Student: The target is the bacterial protein-export chaperone SecB, with this sequence: MKIKLLDYRVVDLRLQASEQDSHMEMASNDLSLEVGQFYPDDEKNIFGIGFKVSFGQEGFNVKAEMRFFFEIDSVITEDFKNGPFPAINAPAIAFPYLRSFLSILTMQAGYAPVMIPSVNFVEFAKRAVKNETSNK

The starting minibinder is: SMRLSEKEFQEALQITRDFLSRQGLGKEYEKVVKSLNDDELNEFAMIMGTLVRVHEEQGYIADILNVFEGFAN

Here is the predicted structure of the unmutated complex.
């Protein structure tokens, strides 16, 4: 199977300065990451993934959503949607772009550049399955 | 469903081994492959082979080593 990154966009972004000196405590690097999948109805061989990221640093916080679209060389099936390509391969291809964007964003906004840590998407996908069964 | 033919499977393993050997991870590759059952090895070949092809043929940067570590522990 061949997979191609077509396009990506930041679709939501908020950078907010902390106005309180009490935020001068070294708040933990509290990174929240959600990965979603979506399948446009009018394209049979295109799928997308989205990262929703949220984190805080001393003096500011960031929320961002970045979406990536991929093309494959066959029709997307239910087996594909439940397989490893949207859950592991696509996030692993896309994540370096998210990391780079956040580093550039924070540096250009006048803060210390933020380098988000690597994610083990094999492990991440296993946790998502467990959470679904746990939630019903 | 989404299974590799024998030819695709061997090609995917070969390009994955070659890539990891160039990264100094040839021994780690052999250990991981030896530890996987047939279904897991087919999944490993699909995932890793596609990532390596994207990187080498299309020039995209991908977190290939982090995905590989997910199979290694």

Tutor: All structures and binding effects here are model predictions and should not be taken as experimental findings.

Student: What does I47W do to the binder?

Tutor: It ranks far worse than the starting design, which remains the template. Binder I47, in helix 3, rests against target P84 and I88, and its backbone hydrogen-bonds to target N89. With tryptophan, the model finds no reliable binding arrangement. The large, rigid ring may simply not fit where isoleucine sits.

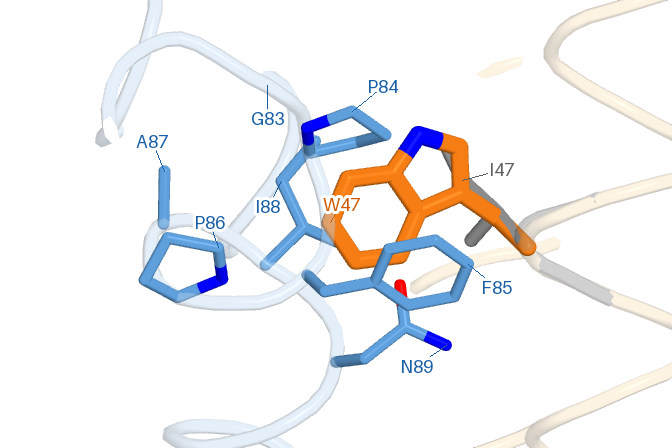
I47W overlaid on the template's pose near target P84, I88 and N89, with the old side chain gray, the new one orange and target residues blue. Only one of the repeated predictions is pictured each time, with dashes for its possible hydrogen bonds; some don't hold up in repeat predictions, and the text doesn't count them.

Student: What about L51M with Q58E?

Tutor: This design also ranks far worse, and its placement on SecB is uncertain. Both positions are in helix 3, where L51 lies against target N89 and I93, and Q58 hydrogen-bonds to the backbone of target I3. Methionine is more flexible than leucine, and glutamate lacks glutamine's hydrogen-bond donor. Either edit could be responsible.

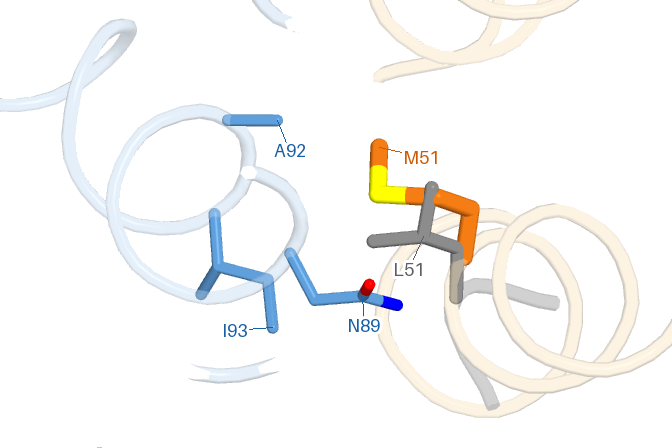
L51M beside target N89, A92 and I93.

Student: And G70S, in helix 4?

Tutor: It is predicted to weaken binding. G70 only grazes target N120 and V122, yet the serine design cannot be placed with confidence. Perhaps the helix passes too close to the target to leave room for a side chain, though such light contacts do not establish that.

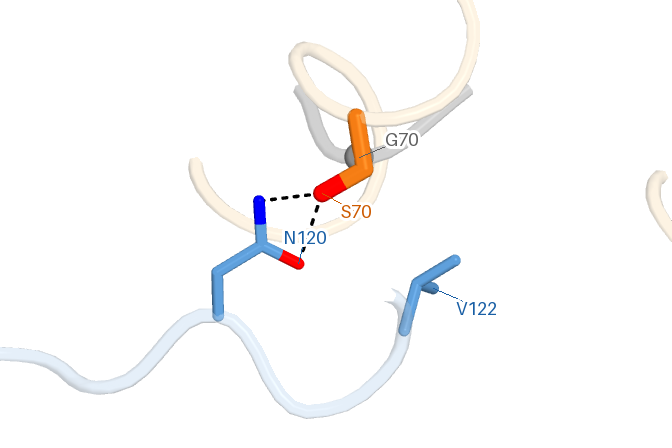
G70S beside target N120 and V122.

Student: How do Y60F and I61L fare together?

Tutor: The pair ranks lower and yields no dependable pose. In the loop between helices 3 and 4, Y60 leans on target L5 and hydrogen-bonds to its backbone, while I61 brushes target I93 and P96. Phenylalanine removes a hydroxyl and leucine moves a branch point, but their effects cannot be separated.

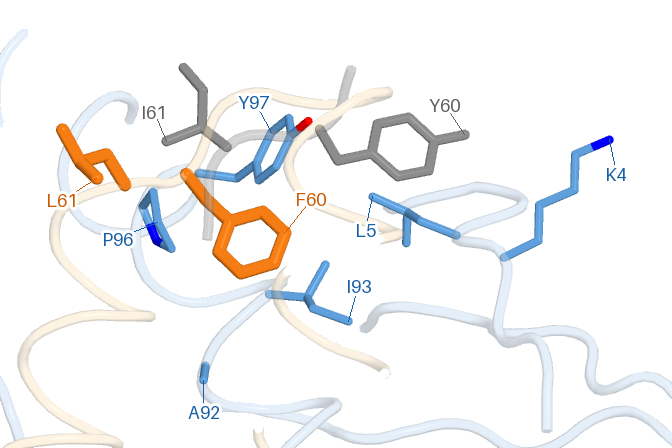
Y60F and I61L overlaid on the template's pose near target L5, I93 and P96.

Student: What happens with Q58D?

Tutor: The design ranks far lower, with no convincing fit to the target. Aspartate is shorter than glutamine and has no side-chain donor, so it probably cannot preserve the hydrogen bond to the backbone of target I3. Glutamate lacks that donor too, which may have mattered in the earlier pair.

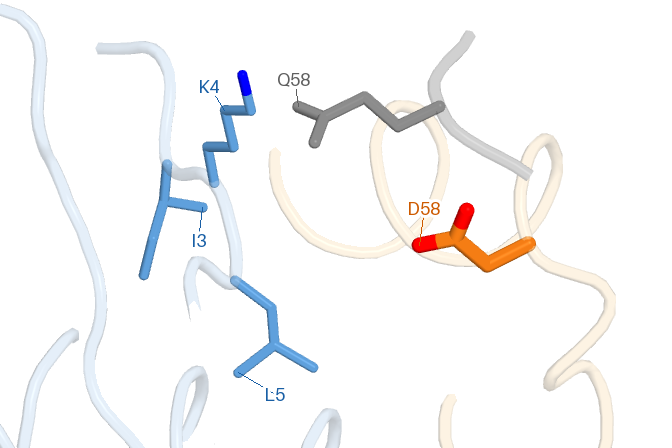
Q58D overlaid on the template's pose near target I3, K4 and L5.

Student: What does A62P do in the loop?

Tutor: It ranks better and becomes the template. Proline sits against target I93, just as alanine does, so no new partner explains the gain. Its ring restricts the backbone and may hold the loop in a suitable shape. That could help neighboring binder D63, which in the starting design forms a backbone hydrogen bond with target A92 and a salt bridge with target R99.

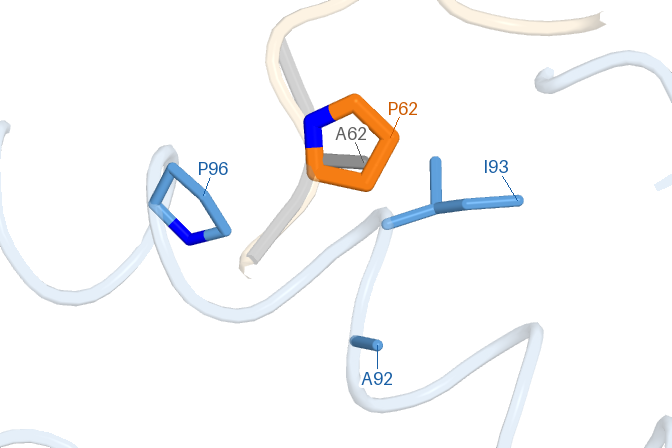
A62P beside target A92, I93 and P96.

Student: What about Y60E on that template?

Tutor: It is predicted to strengthen binding greatly, and the template now carries both A62P and Y60E. The position changes partners: tyrosine contacts target L5, whereas glutamate lies against target Y97 and hydrogen-bonds to it. A carboxylate is a good acceptor for a tyrosine hydroxyl, which may explain the gain. The L5 hydrogen bond appears dispensable when another polar contact replaces it.

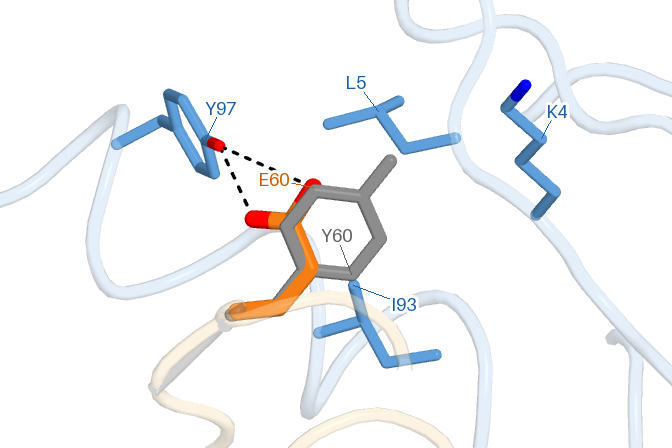
Y60E among target K4, L5, I93 and Y97.

Student: How does F71T compare?

Tutor: It ranks worse, so F71 stays. The phenylalanine in helix 4 presses against target V122, which the smaller, more polar threonine hardly reaches. Binder D63 also loses its packing against target P96. Giving up nonpolar contact at this end may loosen the fit farther along the interface.

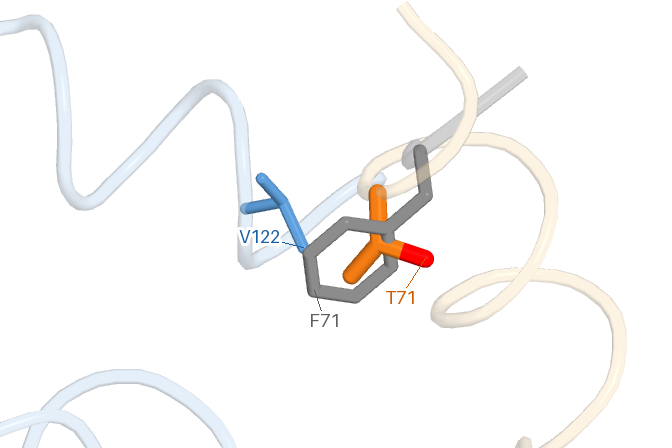
F71T beside target V122.

Student: And I61M combined with N66D?

Tutor: This design ranks higher, and both edits join the template. Binder position 61 only skims target P96, before and after. Position 66, in helix 4, likewise keeps just faint contact with target S118, V119 and N120. The edits add flexibility at one position and negative charge at the other, but the contacts do not explain the gain, and neither edit can take the credit alone.

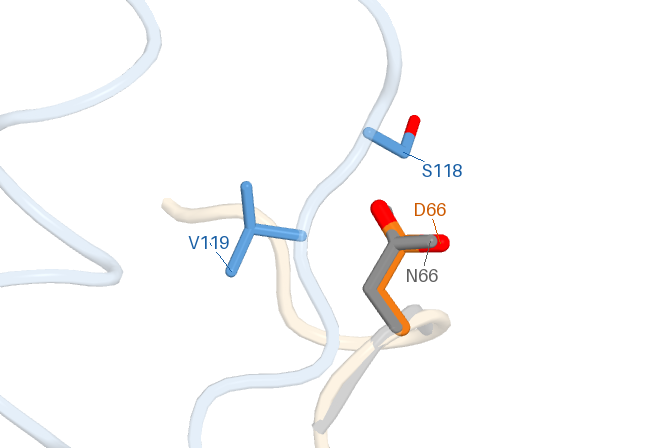
N66D beside target S118 and V119.

Student: What does S1H do at the binder's N-terminus?

Tutor: The ranking is essentially unchanged, and the template keeps serine. Both side chains make only glancing contact with target D79. Histidine can in principle pair with an aspartate, but no such bond appears here.

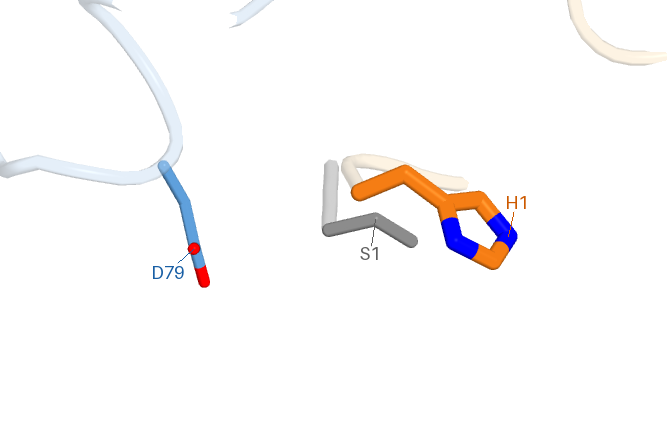
S1H beside target D79.

Student: What about I47Y?

Tutor: It is predicted to weaken binding sharply. Isoleucine's packing against target P84 and I88 and its backbone bond to N89 give way to an unresolved binding arrangement. Tyrosine thus behaves like tryptophan, suggesting that this spot suits a compact aliphatic side chain better than a large aromatic one.

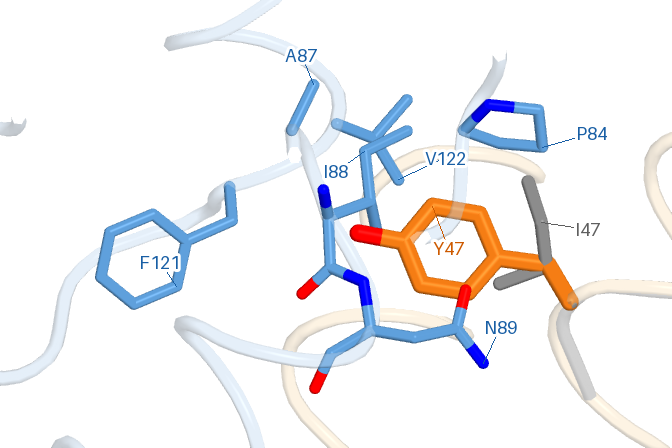
I47Y overlaid on the template's pose near target P84, I88 and N89.

Student: And S1Y?

Tutor: That design ranks lower. Tyrosine extends serine's faint contact with target D79 to G83 and P84, without settling firmly against any of them. These contacts do not account for the decline, but they show that reaching more target residues need not help.

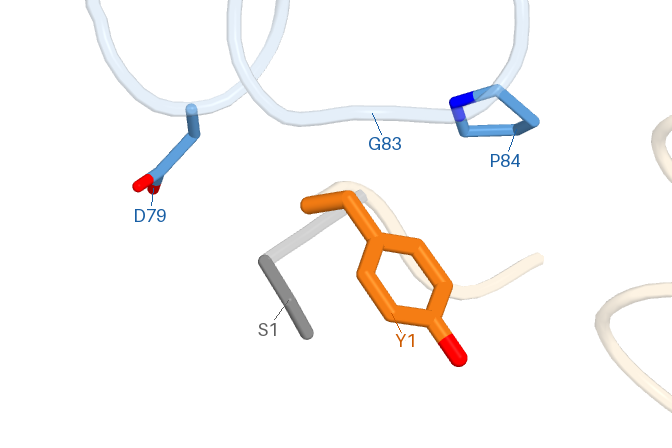
S1Y beside target D79, G83 and P84.

Student: What happens with T50G, in helix 3?

Tutor: It ranks about level with the template, which keeps T50. Threonine rests on target F85, while glycine loses that contact and only brushes target N89. Elsewhere, binder M46 gains packing against target P84, binder E60 gains packing against target I93, and binder D66 forms a hydrogen bond to target S118. A small shift in fit may compensate for the missing side chain.

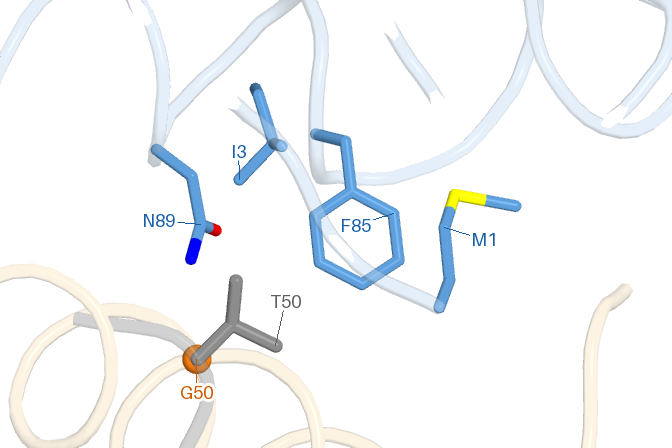
T50G among target M1, I3, F85 and N89.

Student: And T50I at the same position?

Tutor: It ranks far worse. Isoleucine keeps the contact with target F85 and adds one with target I3, so the contacts alone do not explain the result. Since glycine is tolerated, one plausible reading is that space is limited and the larger side chain disturbs how the helix sits.

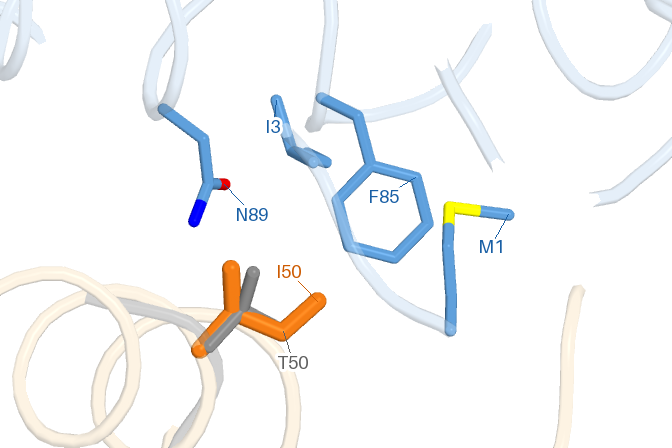
T50I among target M1, I3, F85 and N89.

Student: How does M46F with D66E turn out?

Tutor: Binding is predicted to weaken. In helix 3, M46 lies against target F85, and phenylalanine contacts P84 as well. At position 66, the longer glutamate packs against target S118, which aspartate only skims. Both edits add bulk and contact, so crowding is possible, but neither can be singled out.

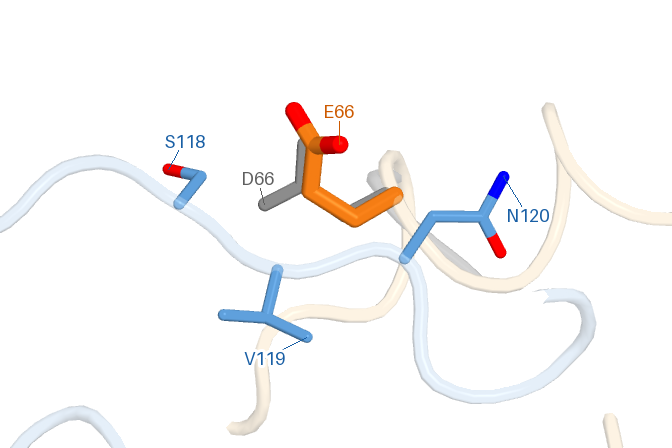
D66E beside target S118, V119 and N120.

Student: What does F71S do?

Tutor: It ranks far below the template, and the model no longer settles on a trustworthy pose. Serine offers very little nonpolar surface to replace phenylalanine's contact with target V122. The decline is larger than with threonine, which fits a need for hydrophobic bulk here.

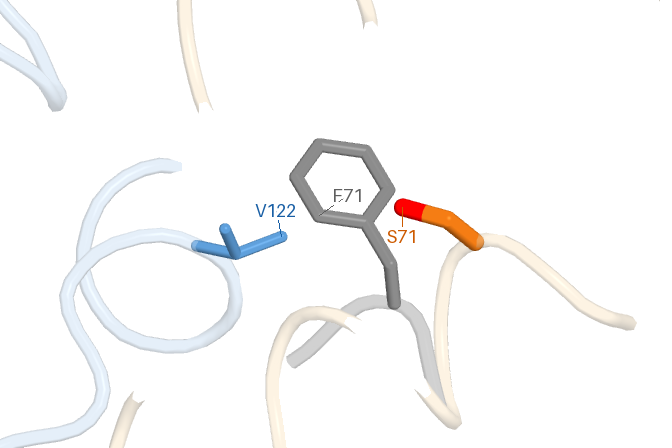
F71S beside target V122.

Student: And I47T together with G70A?

Tutor: The pair ranks far lower, leaving the binding arrangement uncertain. Threonine is branched like isoleucine but offers less nonpolar surface to target P84 and I88. Alanine adds a methyl group where G70 passes target N120 and V122. Other edits at each position also rank worse, so either or both could contribute.

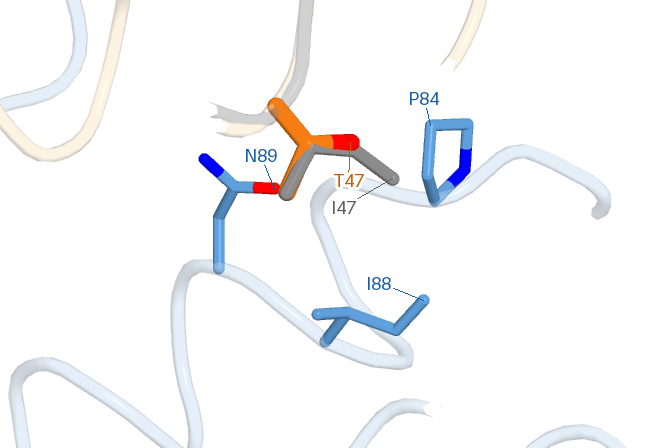
I47T overlaid on the template's pose near target P84, I88 and N89.

Student: Which design is best overall?

Tutor: The template carrying Y60E, I61M, A62P and N66D. It ranks far better than the start, and its interface is predicted with confidence. Its sequence is: SMRLSEKEFQEALQITRDFLSRQGLGKEYEKVVKSLNDDELNEFAMIMGTLVRVHEEQGEMPDILDVFEGFAN

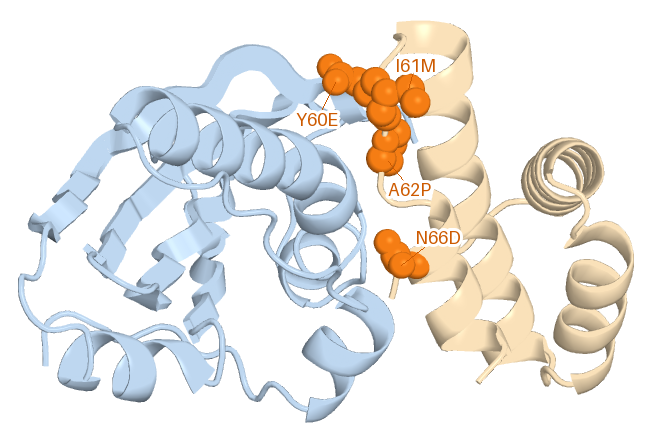
The whole final complex, with the target pale blue, the binder pale orange and side chains that differ from the start shown as orange spheres.

Student: What does SecB want from a binder, then?

Tutor: The predictions favor closely fitted nonpolar side chains supported by well-placed polar bonds. In helix 3, that means a compact hydrophobic residue such as I47 against target P84 and I88, and a small one at position 50 near target F85. Binder M46 also covers target F85, while L51 and V54 meet target I93. Binder M2 contacts target F80 and F85, and V67 contacts target I88, though M2, V54 and V67 are never varied. Position 71 favors a large hydrophobic side chain against target V122.

Among polar contacts, the predictions favor glutamine at 58 for the backbone of target I3, and glutamate at 60 for target Y97, the clearest single gain. Proline suits position 62, next to D63 and its bonds to target A92 and R99. M61 and D66 are supported only as a pair.

The predictions argue against large aromatics at 47, isoleucine at 50, aspartate at 58, small polar residues at 71 and tyrosine at 1, and they favor leaving glycine at 70. Added contact alone is a poor guide on this surface, where size and placement seem to matter more.